Nanobody mutations at a charged surface of a PIN domain

This site on a PIN domain-containing protein from Candidatus Thermoplasmatota mixes charged side chains with hydrophobic ones. Covering hydrophobic surface is generally favorable, but stripping water from a nearby charge is costly unless the binder supplies a partner for it. All structures and binding outcomes here are computed, and none has been measured.

Target: MRAVILDTNALMMPYQFGINIERELSRLLGVCRIIVPTAVVEEVEKLSQQDGEVGRAATLGLSIIKKRGFRLMECAHKGDDGVIEAALKVDGAIVTNDKELKQKAKELELSVIYLRGGNRLEMEEELL

Starting nanobody: EVQLVESGGGLVQPGGSLRLSCAASGFTSSNYIDHWVRQAPGKGLEWIGRIDSSGKAKYAPSLKSLVTISRDNSKNTLYLQMNSLRAEDTATYYCVRVDQEPDGGFEEHWGQGTTVTVSS

The two are predicted to dock like this:
């Protein structure tokens, strides 16, 4: 069973692009476990206090975590390093469109899942 | 009661080598990933590498040429071989086991740590 790590960027996608993250991950990986680092939850909670589209996107992301029961992981690092830490702990794939985080993951031979064309999640092709 | 116990730390000269051990006991799960991490005095945690239950290891890029992680399943013991030690490798070294539960949960277990000092 594959583990998947969501960053803040990924939790905003359901509102911003109208995608069902669980359905897309199921299409890519079959049965998988969805994990959110606690630092990411804290960041999304902070964003949910803002007005406008960012606040609404973050609010939906939080609701999805709660209703779907995504697993939380406490990590020593915050931000991108916290997402990397979580992925290393469980050999998880990272869901992100952040170019810097994708590069860090690639250097550690971690798999990346990204949103293509605003409507489909794709897994980055592994090295030969 | 599950337990991880690190050993093999101590004082070593720059350029030297050292092998750390982590003895695991009380674990019933067969689906886990073992990690080595370290913490230099006054610094945050630094990930060194991991080894999965099949024996496949991965390493931090900056340490890849300097360290080797291995496991002896007959002794239930994890090893960290460190070569070409430098003063910046002075740290407390921890082994961490992350059990993956069948329901998709996970649980992490930490050892007490073993201290490595690299000094002339």
């Amino acid at each position: 069973m594959r583990a998947v790590i969501l960053d803040t960027n990924a939790l905003m996608m359901p509102y911003q692009f109208g995608i069902n993250i669980e359905r897309e991950l199921s299409r890519l990986l079959g049965v998988c476990r969805i994990i959110v680092p606690t630092a990411v939850v804290e960041e999304v909670e902070k964003l949910s206090q803002q007005d406008g589209e960012v606040g609404r996107a973050a609010t939906l992301g939080l609701s999805i975590i709660k209703k779907r029961g995504f697993r939380l992981m406490e990590c020593a690092h915050k931000g991108d390093d916290g997402v990397i830490e979580a992925a290393l702990k469980v050999d998880g794939a990272i869901v992100t469109n952040d170019k810097e985080l994708k590069q860090k993951a690639k250097e550690l031979e971690l798999s990346v899942i990204y949103l293509r064309g605003g409507n489909r999640l794709e897994m980055e092709e592994e090295l030969l | 009661e599950v337990q991880l116990v690190e050993s093999g730390g101590g004082l070593v000269q720059p350029g030297g080598s050292l092998r750390l051990s982590c003895a695991a006991s009380g674990f019933t799960s067969s689906n886990y990933i073992d990690h080595w991490v370290r913490q230099a005095p006054g610094k945050g945690l630094e990930w060194i590498g991991r080894i999965d239950s099949s024996g496949k290891a991965k390493y931090a890029p900056s340490l890849k040429s300097l360290v080797t992680i291995s496991r002896d399943n007959s002794k239930n013991t994890l090893y960290l071989q460190m070569n070409s030690l430098r003063a910046e490798d002075t740290a407390t070294y921890y082994c961490v086991r992350v059990d993956q539960e069948p329901d998709g949960g996970f649980e992490e277990h930490w050892g007490q740590g073993t201290t490595v000092t690299v000094s002339s």

Numbering runs sequentially along each chain, without an antibody scheme. Mutations are always in the binder, and each candidate is built from and compared with the reference, meaning the best design so far.

His35Tyr/Gly104Gln enlarges one residue in CDR1 and one in CDR3. Their original contacts are unknown, because the starting nanobody cannot be placed reliably on the target. The pair is predicted to impair binding. Its placement is also uncertain, leaving no structural explanation, and the start remains the reference.

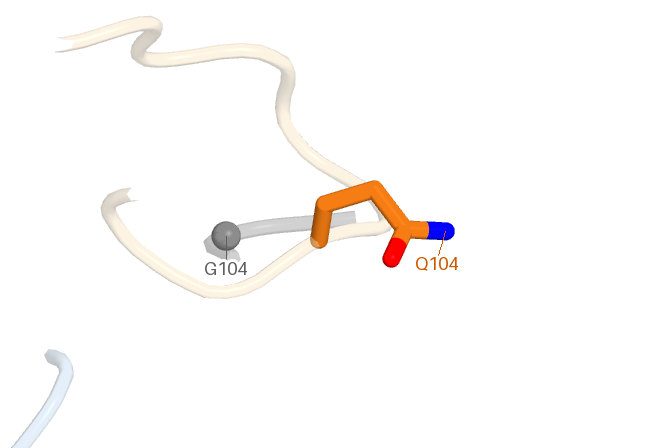
Gly104Gln, with the old binder laid onto the new pose, shows the old side chain in gray and the new in orange, while target residues, blue in other close-ups, are too distant to draw. Only one of the repeated predictions is pictured each time, with dashes for its possible hydrogen bonds; a bond that most other predictions lack is treated as absent in the text.

Glu101Leu removes a negative charge from CDR3, again at a residue with unknown contacts. Binding is predicted to improve, and this becomes the reference. The nanobody now has a credible pose, although Leu101 makes no lasting contact with the target. The benefit may be indirect, through the loop's charge or shape.

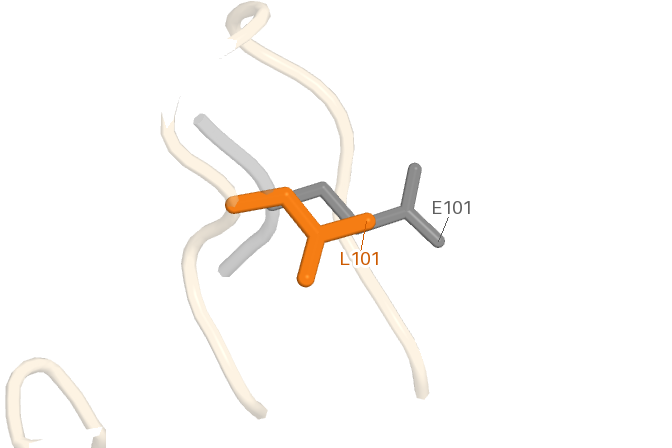
Glu101Leu is shown with no target residue near enough to draw.

Ile33Pro/Leu101Phe changes that leucine along with CDR1's Ile33, which rests against target Val90. The candidate is predicted to impair binding greatly and has no reliable pose. Proline may disturb the backbone and the hydrophobic contact, though the two mutations are not separated here.

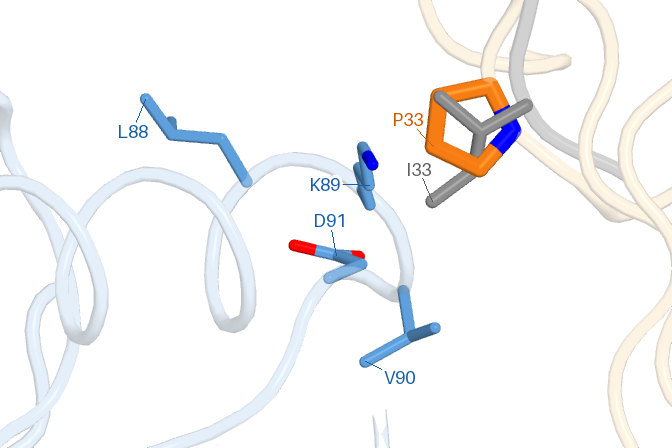
Ile33Pro is shown with target Leu88, Lys89, Val90 and Asp91.

Glu108Trp replaces a CDR3 glutamate that lies against target Lys89 and forms a salt bridge with it. This is predicted to impair binding severely. No dependable pose remains, plausibly because the bulky, neutral indole cannot balance the lysine's charge.

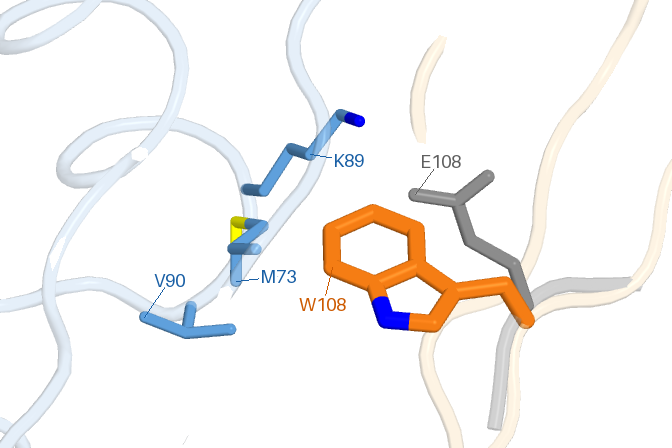
Glu108Trp is laid onto the earlier pose beside target Met73, Lys89 and Val90.

Asn31Asp/Leu101Phe alters a CDR1 and a CDR3 residue, neither in steady contact with the target. The combination is predicted to improve binding, and both mutations are carried forward. Asp31 still has no steady partner, but Phe101 and binder Gly104 gain backbone hydrogen bonds to target Arg33, while binder Val98 settles against target Lys89. This suggests a better seated CDR3, although neither mutation can take sole credit.

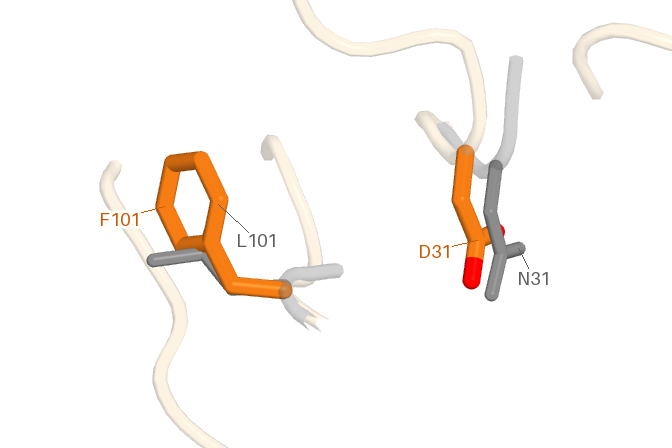
Leu101Phe and Asn31Asp are shown with no target residue near enough to draw.

Val98Leu/Gln100Tyr enlarges two CDR3 residues. Val98 touches target Lys89, while Gln100 hydrogen bonds to target Arg33 and lies against both it and Val90. The pair is predicted to impair binding sharply. The pose becomes uncertain, perhaps because the added bulk crowds the loop.

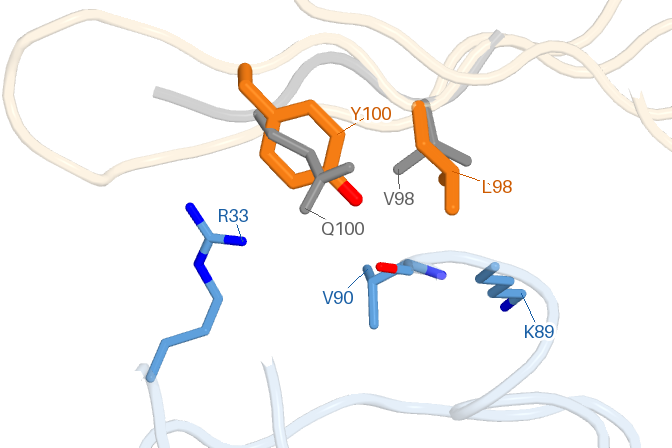
Gln100Tyr and Val98Leu are laid onto the earlier pose beside target Arg33, Lys89 and Val90.

Asp103Leu changes a CDR3 residue that makes a backbone hydrogen bond to target Arg71. It is predicted to impair binding greatly. Leu103 only grazes Arg71, and binder Gln100 loses its packing against target Arg33. An acid beside the arginine probably helps hold the loop in place.

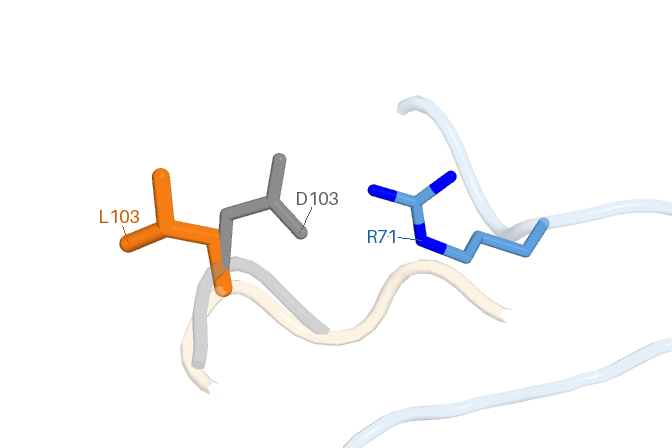
Asp103Leu is shown with target Arg71.

Lys58Asp reverses the charge of a CDR2 residue that hydrogen bonds to the backbone of target Glu109. The reversal is predicted to impair binding strongly, and the nanobody can no longer be placed with confidence. Aspartate cannot donate that hydrogen bond and may also be repelled by the glutamate.

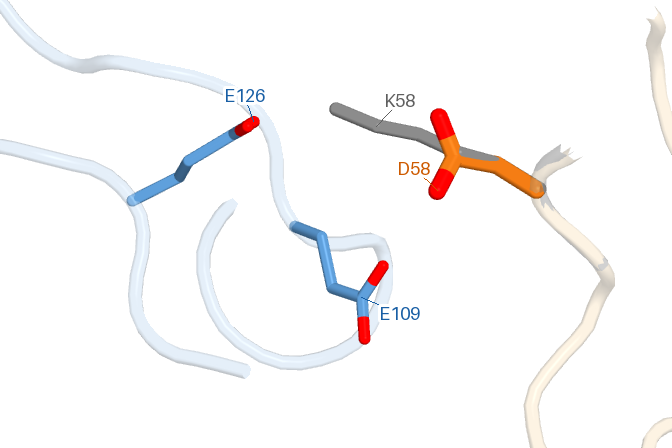
Lys58Asp is laid onto the earlier pose beside target Glu109 and Glu126.

Asp52Leu/Gln100Leu replaces a CDR2 aspartate with no steady partner and the glutamine that contacts target Arg33 and Val90. This candidate is predicted to improve binding greatly and becomes the reference. Leu52 lies against target Asp91, and Leu100 keeps only the packing against Arg33. Binder Lys58 gains a salt bridge to Asp91, and binder Gly105 a backbone hydrogen bond to Arg33. In exchange, binder Arg50 loses its hydrogen bond to the target's Leu88 backbone and its packing against Asp91, and binder Val98 leaves target Lys89. Removing an acid near Asp91 may relieve repulsion, but the gain belongs to the pair.

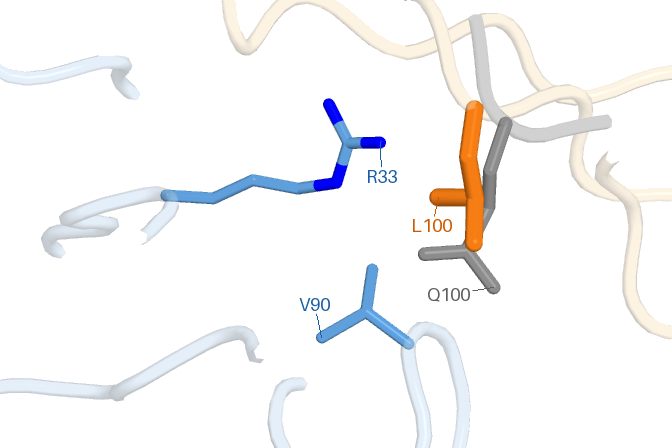
Gln100Leu is shown with target Arg33 and Val90.

Asp31Asn/Gly105Asp changes a residue that just brushes target Arg33 and the glycine hydrogen bonded to it. Together they are predicted to impair binding. Asn31 remains peripheral, Asp105 keeps the backbone bond, and binder Leu100 gains contact with target Val90. Asp105 also forms a salt bridge with target Arg71, but binder Asp103 loses the one it has in the reference. The two acids appear to compete for one arginine.

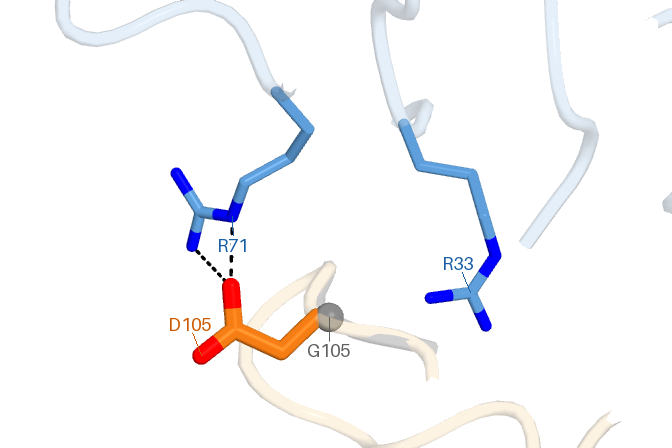
Gly105Asp is shown with target Arg33 and Arg71.

In Phe101Leu/Glu108Thr, the outgoing phenylalanine has a backbone hydrogen bond to target Arg33, and the glutamate pairs with target Lys89. The change is predicted to impair binding. Leu101 preserves the backbone bond and binder Leu100 reaches target Val90, but Thr108 has no lasting contact. The lost salt bridge is a likely cause, consistent with Glu108Trp, though losing the phenyl ring may contribute.

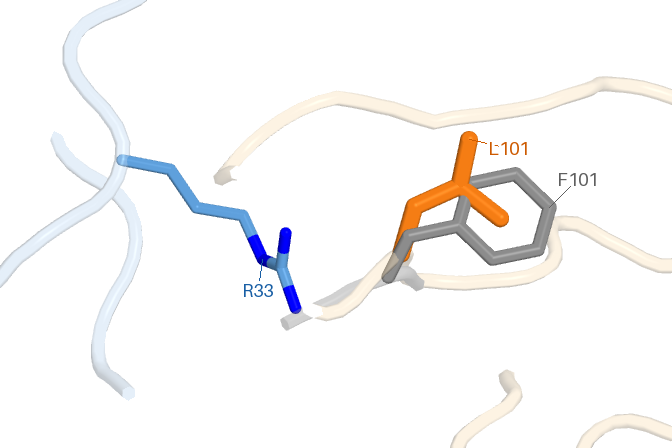
Phe101Leu is shown with target Arg33.

Asp31Tyr/Ile33Tyr puts two aromatic rings into CDR1, where Asp31 skims target Arg33 and Ile33 sits against target Val90 and Asp91. These mutations are predicted to impair binding severely. With no trustworthy pose, crowding at binder position 33 is only a plausible explanation.

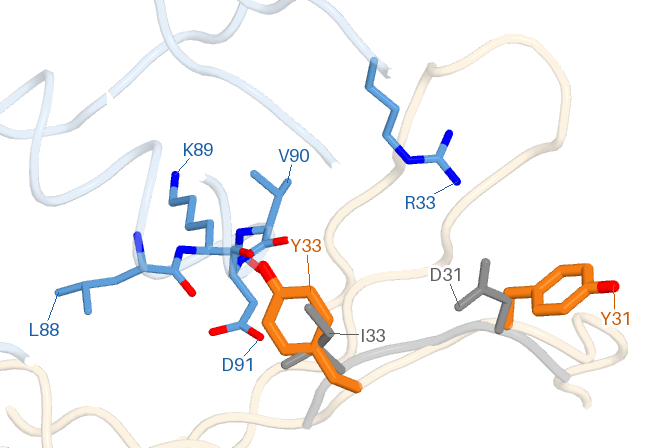
Ile33Tyr and Asp31Tyr are laid onto the earlier pose beside target Arg33, Leu88, Lys89, Val90 and Asp91.

Ile33Pro/Gly105Asp replaces the same isoleucine and the glycine bonded to target Arg33. It is predicted to impair binding by a large margin. Pro33 loses the isoleucine's packing and merely grazes target Lys89, although binder Leu100 picks up target Val90. Asp105 lacks the backbone bond and takes over target Arg71 from binder Asp103. The earlier Gly105Asp candidate suffers less, which points toward proline as an added burden.

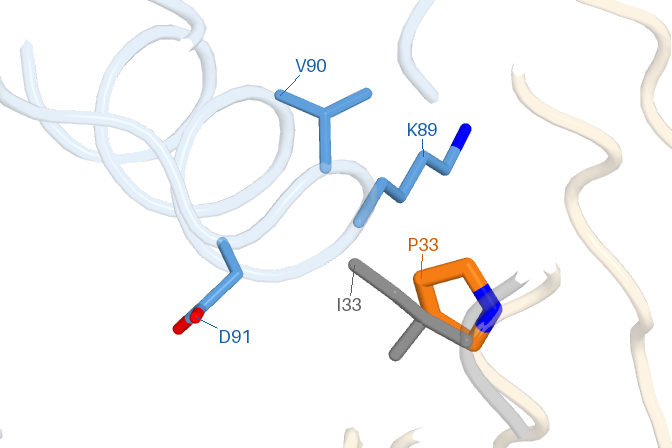
Ile33Pro is shown with target Lys89, Val90 and Asp91.

Leu100Tyr/Asp103Tyr exchanges the leucine resting on target Arg33 and the aspartate holding target Arg71 through a salt bridge and a backbone hydrogen bond. The exchange is predicted to impair binding greatly. Tyr100 contacts Arg33 and Val90 and hydrogen bonds to the latter's backbone, but Tyr103 has no steady partner. Binder Gly104 and Gly105 lose their bonds to Arg33, and binder Phe106 comes off target Ile35. The local gain seems outweighed by losses along the loop.

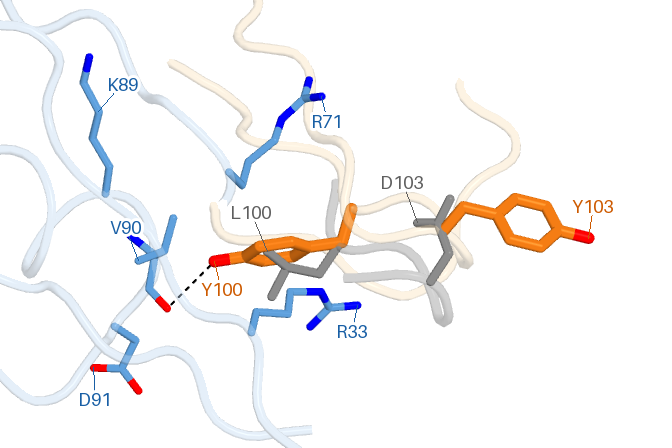
Leu100Tyr and Asp103Tyr are shown with target Arg33, Arg71, Lys89, Val90 and Asp91.

His35Lys replaces a histidine that lies against target Lys89 and hydrogen bonds to its backbone. This mutation is predicted to impair binding sharply, leaving no reliable pose. A flexible positive side chain is probably a poor substitute for a compact, largely neutral ring next to a lysine.

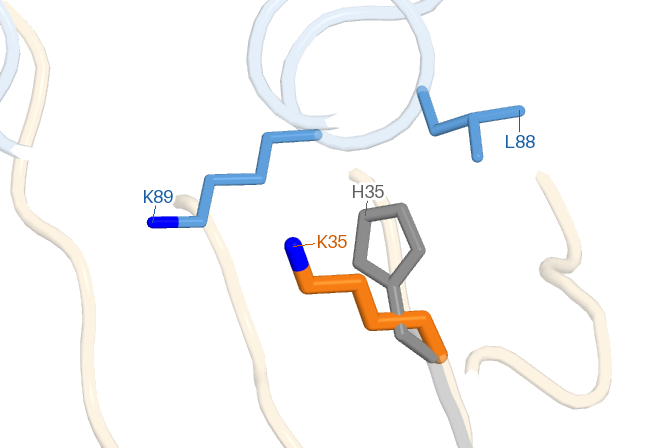
His35Lys is laid onto the earlier pose beside target Leu88 and Lys89.

Lys56Leu/Leu100Trp changes a CDR2 lysine that scarcely reaches target Leu128 and the leucine on target Arg33. The pair is predicted to impair binding strongly. Leu56 makes no steady contact, while Trp100 spreads over target Ala3, Arg33, Ile35 and Val90. Binder Phe101 and Gly104 lose their backbone bonds to Arg33, and binder Asp103 its salt bridge to target Arg71. As with tyrosine, the large ring may gain its contacts by displacing the rest of CDR3.

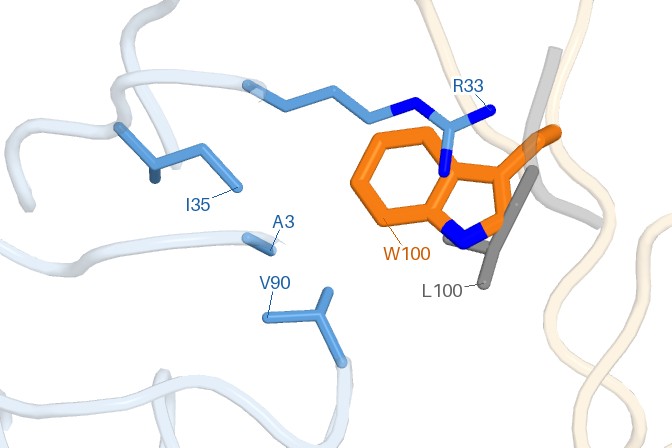
Leu100Trp is shown with target Ala3, Arg33, Ile35 and Val90.

The best design overall carries Asn31Asp/Asp52Leu/Gln100Leu/Glu101Phe and is predicted to bind far better than the start.

Final nanobody: EVQLVESGGGLVQPGGSLRLSCAASGFTSSDYIDHWVRQAPGKGLEWIGRILSSGKAKYAPSLKSLVTISRDNSKNTLYLQMNSLRAEDTATYYCVRVDLFPDGGFEEHWGQGTTVTVSS

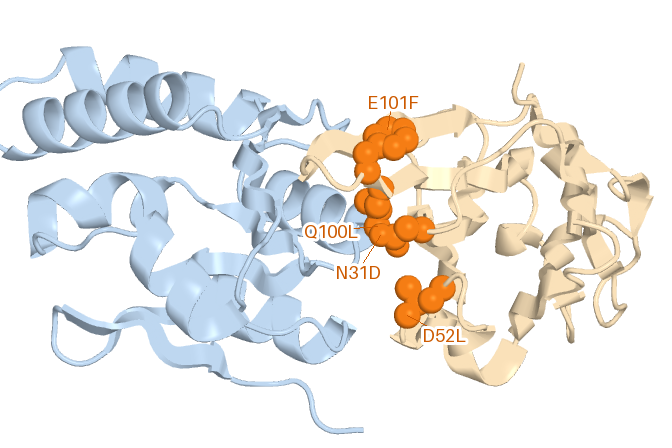
The final complex shows the target in pale blue and the binder in pale orange, with side chains that differ from the start as orange spheres.

The predictions favor a CDR3 that makes backbone hydrogen bonds to target Arg33 through Phe101, Gly104 and Gly105, with a medium-sized Leu100 against that arginine and Phe106 on target Ile35 and Met73. They also favor matched charges, with binder Asp103 and Glu108 facing target Arg71 and Lys89, and binder Arg50 and Lys58 facing target Asp91. Around target Lys89, Val90 and Asp91, the preferred binder residues are His35, Ile33 and an uncharged Leu52. Framework Trp47, Pro61 and Lys64 meet target Leu88, Leu108 and Glu109 respectively, although these, like Arg50 and Phe106, are untested by mutation.

The predictions disfavor removing or reversing the tested charge partners and putting lysine at binder position 35. On the evidence of paired mutations, they also disfavor proline or tyrosine at 33, large aromatics at 100 and a competing acid at 105. Extra contacts at one residue are not expected to help binding when they cost the surrounding loop its hydrogen bonds and salt bridges.